Shaping a minibinder against a MoaD family protein

The starting design is a helical minibinder of 94 residues that rests mainly its third and fifth helices against the strands and loops of a MoaD family protein from Methanosarcinaceae. All structures and effects on binding here are computed rather than measured.

Target: MANVKVKLFANLREIAQTSSLSLTGDSVKEVLLSLTEQYPALKELVFEAGTDAKLCGYINVFLNGNNIKHMEGLETVLSDDDELGIFPPVSGG

Starting design: SIIALIIRALLKAAKKGESKAALKIMKRLLDYVELSENQLDSLLFIAQVILDKENDEEILKTLEEFIKEYKEETGDSFAELVINRIEEKLEELQ

Predicted starting complex, target first:
């Protein structure tokens, strides 16, 4: 299990009332499941309704500056000290 | 606000691959406008959209200069990860 830093941007930060936290998991999916279990208000912003197998299409997740859609998506394997950045849709303000 | 409209237009431009024009305006916003924390987050995201699509060395160098300035202004450690990714991509072009 990798120890991973998760950074929340924009309104996700406001909803969780924190900008970053440490979670553990072997994959992006496991870490995001842990995140949404700890902060249930994030669940329907991060995962599509009725499933925890698919990211909402408007959420972007970056692993160390790379969008996971160009990697293995939710199945992307994590290493210790990896950092995920989670960006919601751009509101402009 | 007018800044909100500009930021949404910049995202559209970045998604269309109009990276040079978008970066020029993003740099002016960073230099001359007092941006909110959420607006700064939006610029970081747009920079990553540009990075995602871009393979032109000159544009990538311009993007790196923008992110270095962004990091200096905001102190955001996540920007360092974006800089590292840009440098990796530049090395791949060499």
């Amino acid at each position: 299990m990798a120890n991973v830093k998760v950074k929340l941007f924009a309104n996700l930060r406001e909803i969780a009332q924190t900008s970053s936290l440490s979670l553990t998991g072997d994959s992006v999916k496991e870490v995001l499941l842990s995140l949404t279990e700890q902060y249930p208000a994030l669940k329907e912003l991060v995962f599509e309704a009725g499933t925890d197998a698919k990211l909402c299409g408007y959420i972007n997740v970056f692993l160390n500056g790379n969008n996971i859609k160009h990697m293995e998506g939710l199945e992307t394997v994590l290493s210790d000290d990896d950092e995920l950045g989670i960006f919601p849709p751009v509101s402009g303000g | 606000s007018i800044i909100a409209l500009i930021i949404r237009a910049l995202l559209k431009a970045a998604k269309k691959g109009e990276s040079k024009a978008a970066l020029k305006i993003m740099k002016r916003l960073l230099d001359y406008v007092e941006l909110s924390e959420n607006q700064l987050d939006s610029l970081l995201f747009i920079a990553q959209v540009i990075l995602d699509k871009e393979n032109d060395e000159e544009i990538l160098k311009t993007l790196e200069e923008f992110i270095k300035e962004y990091k200096e202004e905001t102190g955001d450690s996540f920007a360092e990860l974006v800089i590292n990714r840009i440098e990796e991509k530049l090395e791949e072009l060499q």

The binder's L44, F45 and F78 cover an aromatic patch formed by target F9, F62 and F87. Polar contacts surround this core, and helix 1 lies along the target's tail.

The first mutant carries I3D and A4S in helix 1, where I3 grazes target G92 and A4 packs against it. Binding is predicted to stay about the same, and the starting design remains the baseline. D3 makes no lasting contact and S4 only brushes target S91, suggesting that these positions contribute little.

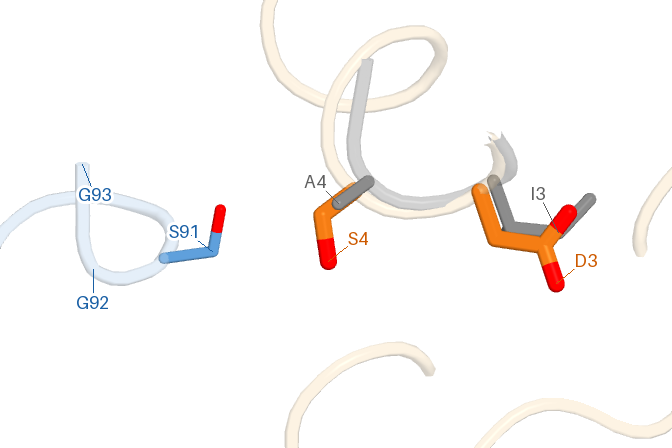
I3D and A4S near target S91, G92 and G93, with old side chains gray, new ones orange and target residues blue. Each close-up shows one of several predicted models, with close polar atoms joined by dashes; the text counts only contacts that most of the models share.

S42M changes a helix 3 residue touching target V90, and F78R replaces a helix 5 ring lying on target F9, E83, G85 and F87. With these edits, the modelled complex weakens greatly. No reliable pose emerges; a charge on the aromatic patch is a plausible cause, though the larger methionine may also interfere.

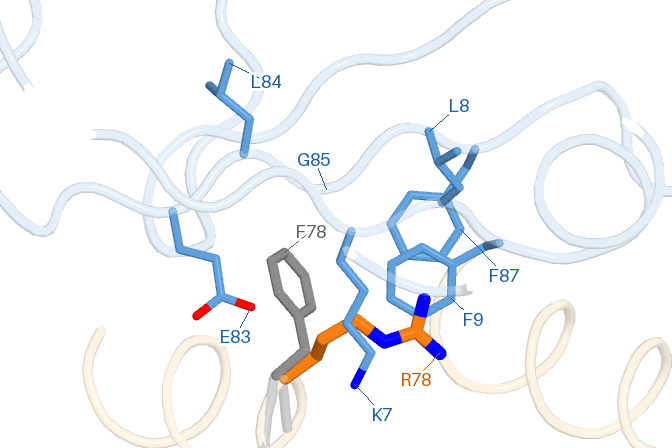
F78R, laid onto the earlier pose, near target F9, E83, G85 and F87.

F45L replaces a helix 3 ring touching target N60, F62, F87 and V90, while D76E lengthens a loop residue salt-bridged to target K7. Predicted affinity improves greatly, and this mutant becomes the baseline. L45 keeps all those partners but V90, E76 keeps the bridge and reaches target F9, and binder S77 gains a hydrogen bond to target K7. Easier seating of leucine, longer reach of glutamate, or both may be responsible.

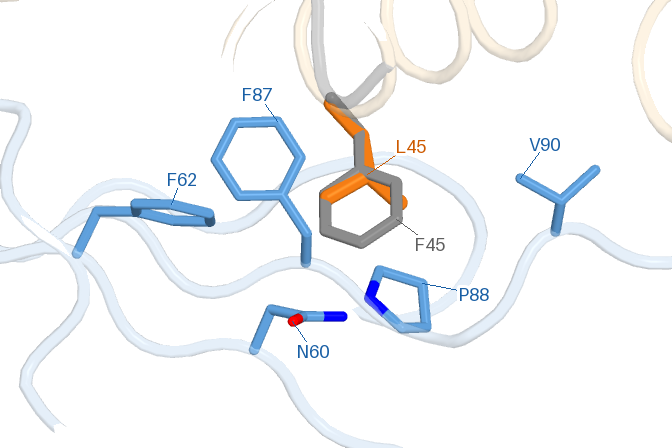
F45L beside target N60, F62, F87 and V90.

L44I alters a helix 3 leucine on target F9 and F87, and L81F a helix 5 leucine on target N64 and E83. For this mutant, computed affinity falls sharply. F81 keeps its partners, but I44 loses target F9, and binder N38 loses its hydrogen bonds. Branching nearer the backbone may keep isoleucine from spanning both rings.

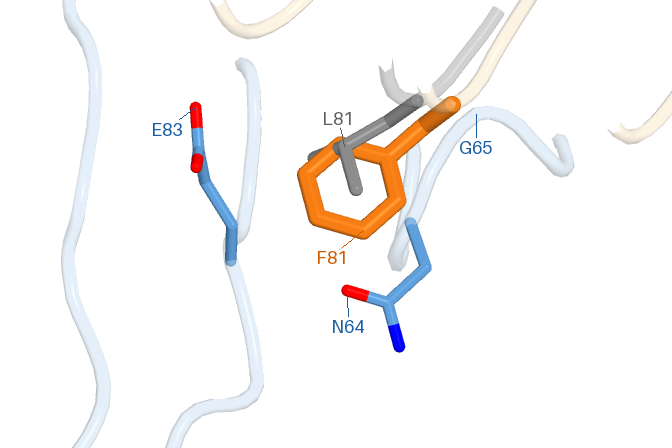
L81F beside target N64, G65 and E83.

Q48R and D52Q lie further along helix 3, where Q48 rests on target F62 and F87 and D52 hydrogen-bonds to target H70. Versus the baseline, the mutant is predicted to bind far worse. It finds no dependable pose, so contacts cannot explain the loss, though added positive charge near target K69 may be unfavorable.

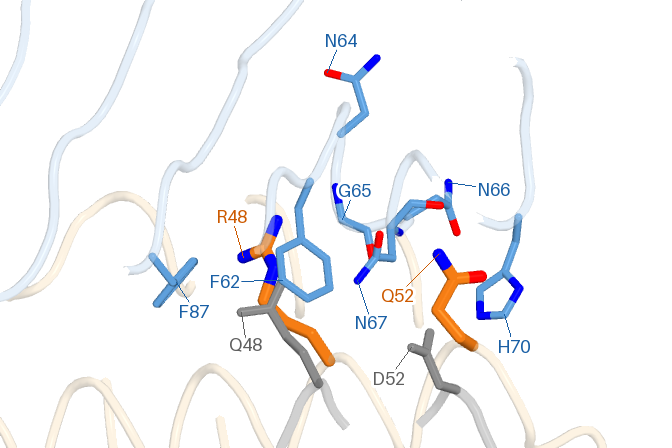
Q48R and D52Q with target F62, N67, H70 and F87.

E37R reverses a helix 3 charge paired with target R13, and D52E extends the acid touching target H70. The pair is predicted to strengthen binding and is carried forward. E52 retains H70, hydrogen-bonds to target N67 and forms a salt bridge with target K69. Its extra reach probably outweighs the like charges now meeting at binder R37 and target R13.

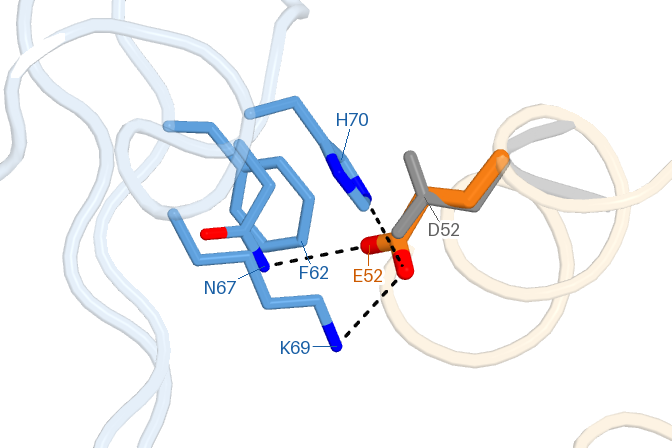
D52E beside target N67, K69 and H70.

E52R reverses that acid beside target N67, K69 and H70, while F78I replaces the ring spread over the target's strands. Owing to these edits, the complex is expected to weaken greatly. No trustworthy pose results. Repulsion from target K69 and loss of a broad, flat packing surface are both reasonable suspects.

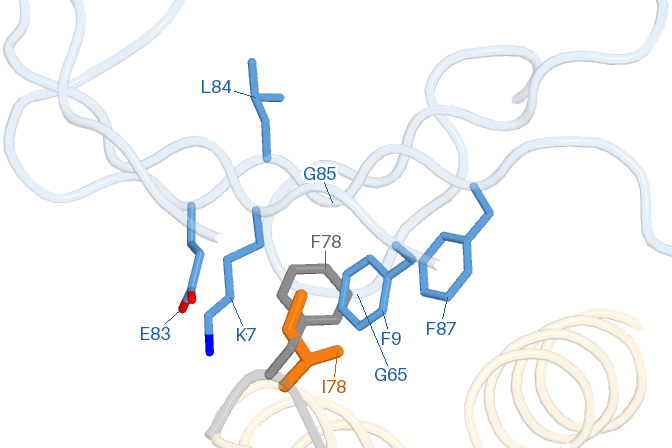
F78I with target K7, F9, E83 and F87.

L5R changes a helix 1 residue that just reaches target G93, and L45V shortens the leucine on target N60, F62 and F87. Predicted affinity is much diminished. R5 finds no stable partner, and V45 touches target F87 and V90 but misses N60 and F62. Valine seems too short for a site that leucine and phenylalanine both span.

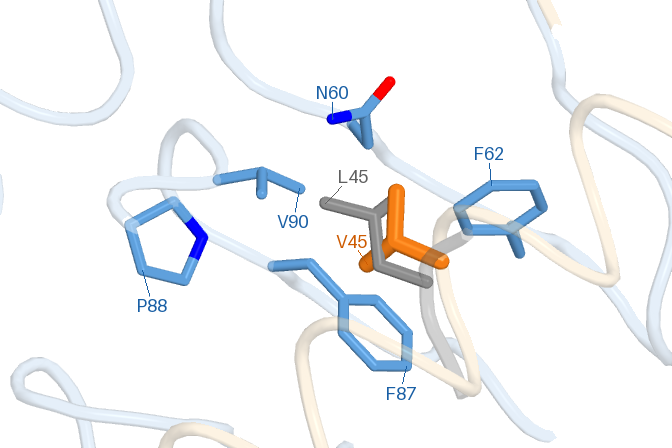
L45V beside target N60, F62, F87 and V90.

Q48N shortens the side chain on target F62 and F87, and R85Y replaces a helix 5 arginine lying along target G65 and N66. Modelled affinity drops far below the baseline. Y85 keeps both partners and hydrogen-bonds to N66, whereas N48 loses target F87. Thinner coverage of the aromatic patch may be the cost.

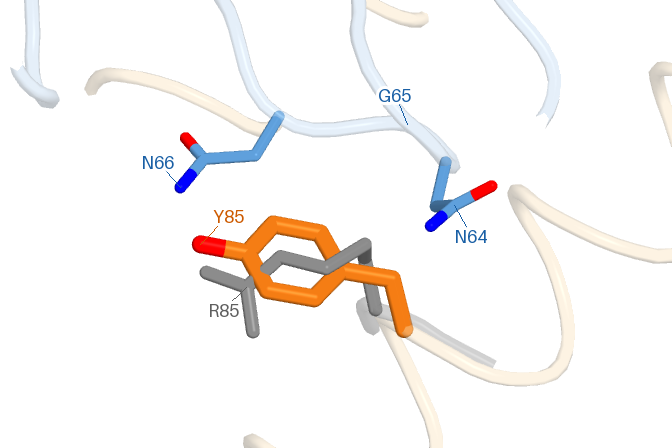
R85Y beside target N64, G65 and N66.

D41V removes a helix 3 acid that touches target F9, hydrogen-bonds to the backbone of target A10 and pairs with target R13; R85K changes the arginine on target G65 and N66. Against the baseline, this mutant is expected to bind much worse. K85 hydrogen-bonds to N66, and V41 packs against target F9 and F87. Nonpolar packing apparently cannot replace the aspartate's polar anchoring.

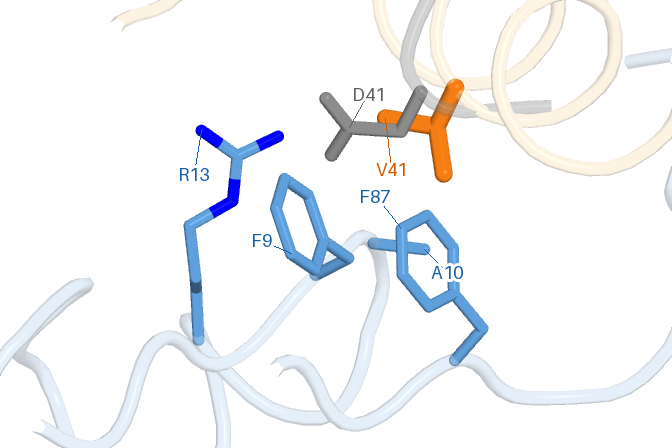
D41V among target F9, A10, R13 and F87.

A4K enlarges a residue skimming target G92 and G93, and E76S trims the glutamate on target K7 and F9. The computation predicts far weaker binding. K4 only brushes target G93, and S76 holds neither partner, making the lost salt bridge and packing the likelier explanation.

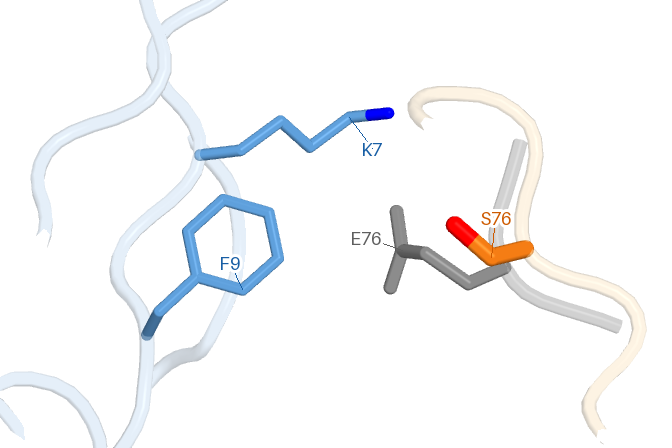
E76S near target K7 and F9.

L11D and L81H make two leucines polar, one in helix 1 on target V90, the other on target N64 and E83. With these edits the modelled complex strengthens, and both join the baseline. D11 still touches V90, now alongside binder S42 and I46. H81 keeps its packing and adds a hydrogen bond to target E83, while binder R85 bonds to the backbone of target N64. Histidine plausibly suits this polar edge, although neither edit is tested alone.

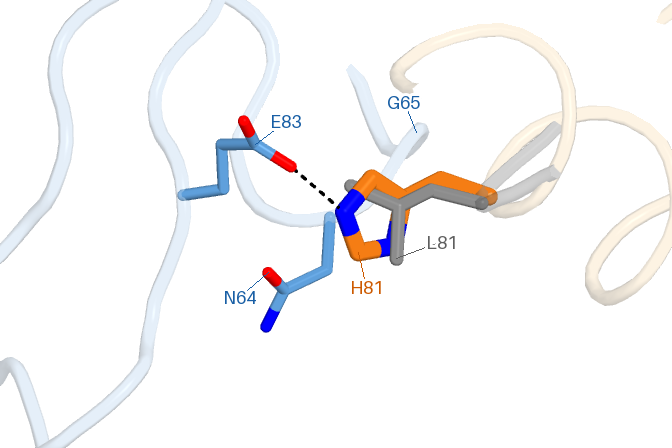
L81H beside target N64, G65 and E83.

E76W replaces the acid on target K7 and F9, and R85P the arginine along target N64 to N66. Computed affinity is greatly reduced. Neither new residue keeps a steady hold on the target. Tryptophan cannot form the salt bridge, and proline, lacking a backbone amide hydrogen, may also distort helix 5.

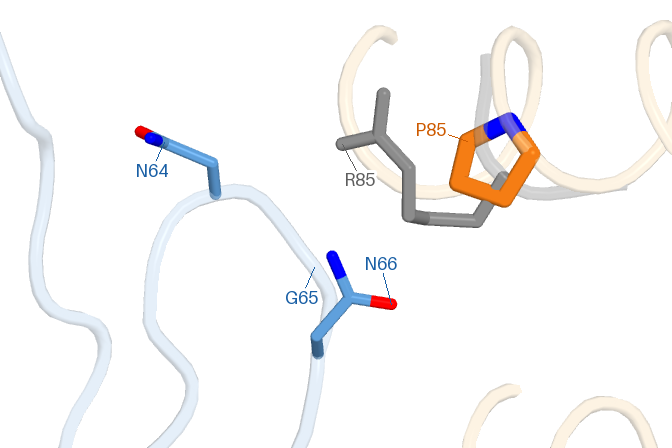
R85P near target N64, G65 and N66.

L44W enlarges the leucine on target F9 and F87, and R85Q neutralizes the arginine along target N64 to N66. For this mutant, predicted affinity falls steeply. Q85 hydrogen-bonds to target G65 and N66, but W44 loses target F9, just as isoleucine does. Shape may matter more than bulk here.

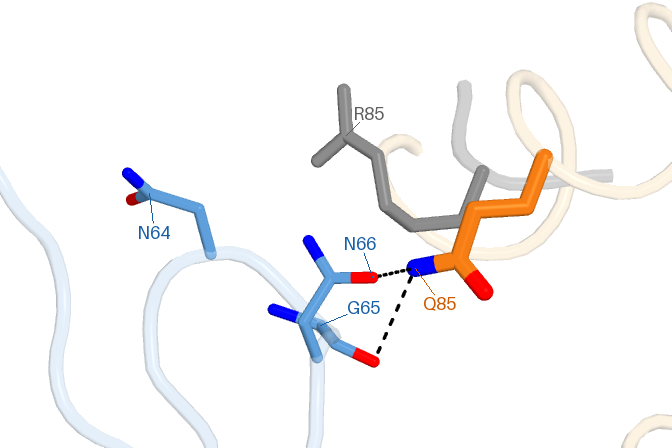
R85Q beside target N64, G65 and N66.

N38H changes a helix 3 residue that touches target A10 and hydrogen-bonds to target R13 and E14; H81R replaces the histidine on target N64 and E83. The mutant is predicted to bind about as well as the baseline, which stays. H38 keeps only A10, while R81 forms a salt bridge with target E83 and hydrogen bonds to target N64 and the backbone of the target's D81. Gains and losses may cancel.

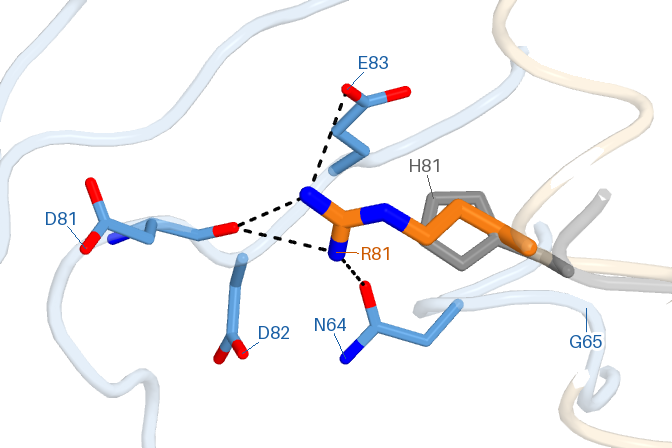
Binder edit H81R near target N64, D81 and E83.

N38T alters the same asparagine beside target A10, R13 and E14, and L40F changes a helix 3 residue with no regular target contact. Binding is predicted to be roughly unchanged, and neither edit is kept. T38 touches only A10 and F40 stays out of contact, suggesting that the asparagine's hydrogen bonds are dispensable.

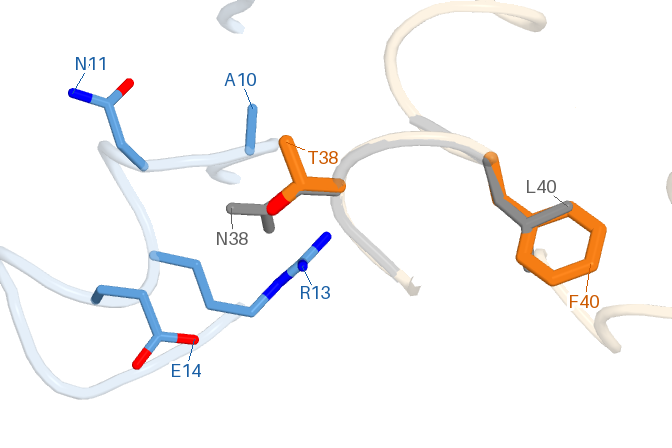
N38T and L40F with target A10, R13 and E14.

The best design carries L11D, E37R, F45L, D52E, D76E and L81H. It has a confidently modelled interface and is predicted to bind far better than the start.

Final design: SIIALIIRALDKAAKKGESKAALKIMKRLLDYVELSRNQLDSLLLIAQVILEKENDEEILKTLEEFIKEYKEETGESFAEHVINRIEEKLEELQ

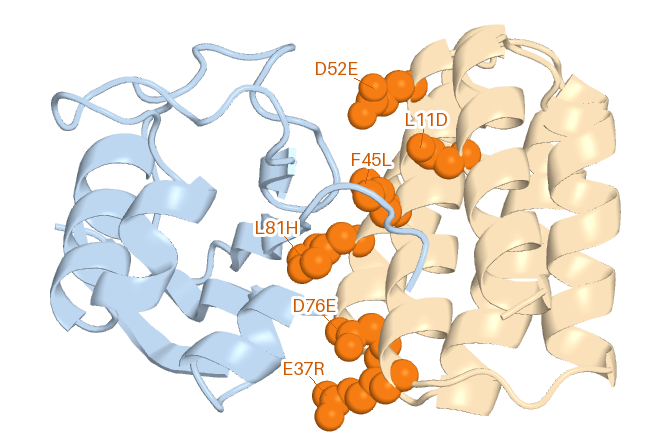
The final complex, with the target pale blue, the binder pale orange and side chains that differ from the start as orange spheres.

Because the edits come in pairs, preferences at single positions are inferences. The predictions favor covering target F9, F62 and F87 with leucines at binder positions 44 and 45, glutamine at 48 and phenylalanine at 78. Around that core they favor acids that reach the target's positive charges: binder D41 to target R13, E52 to target K69 and E76 to target K7. A hydrogen-bond donor at binder position 81 suits target E83, and arginine at 85 suits the target loop from N64 to N66. Binder positions 3, 38 and 40 appear tolerant. The predictions argue against removing or reversing those three acids, placing beta-branched, oversized or charged side chains in the core, and putting proline in helix 5.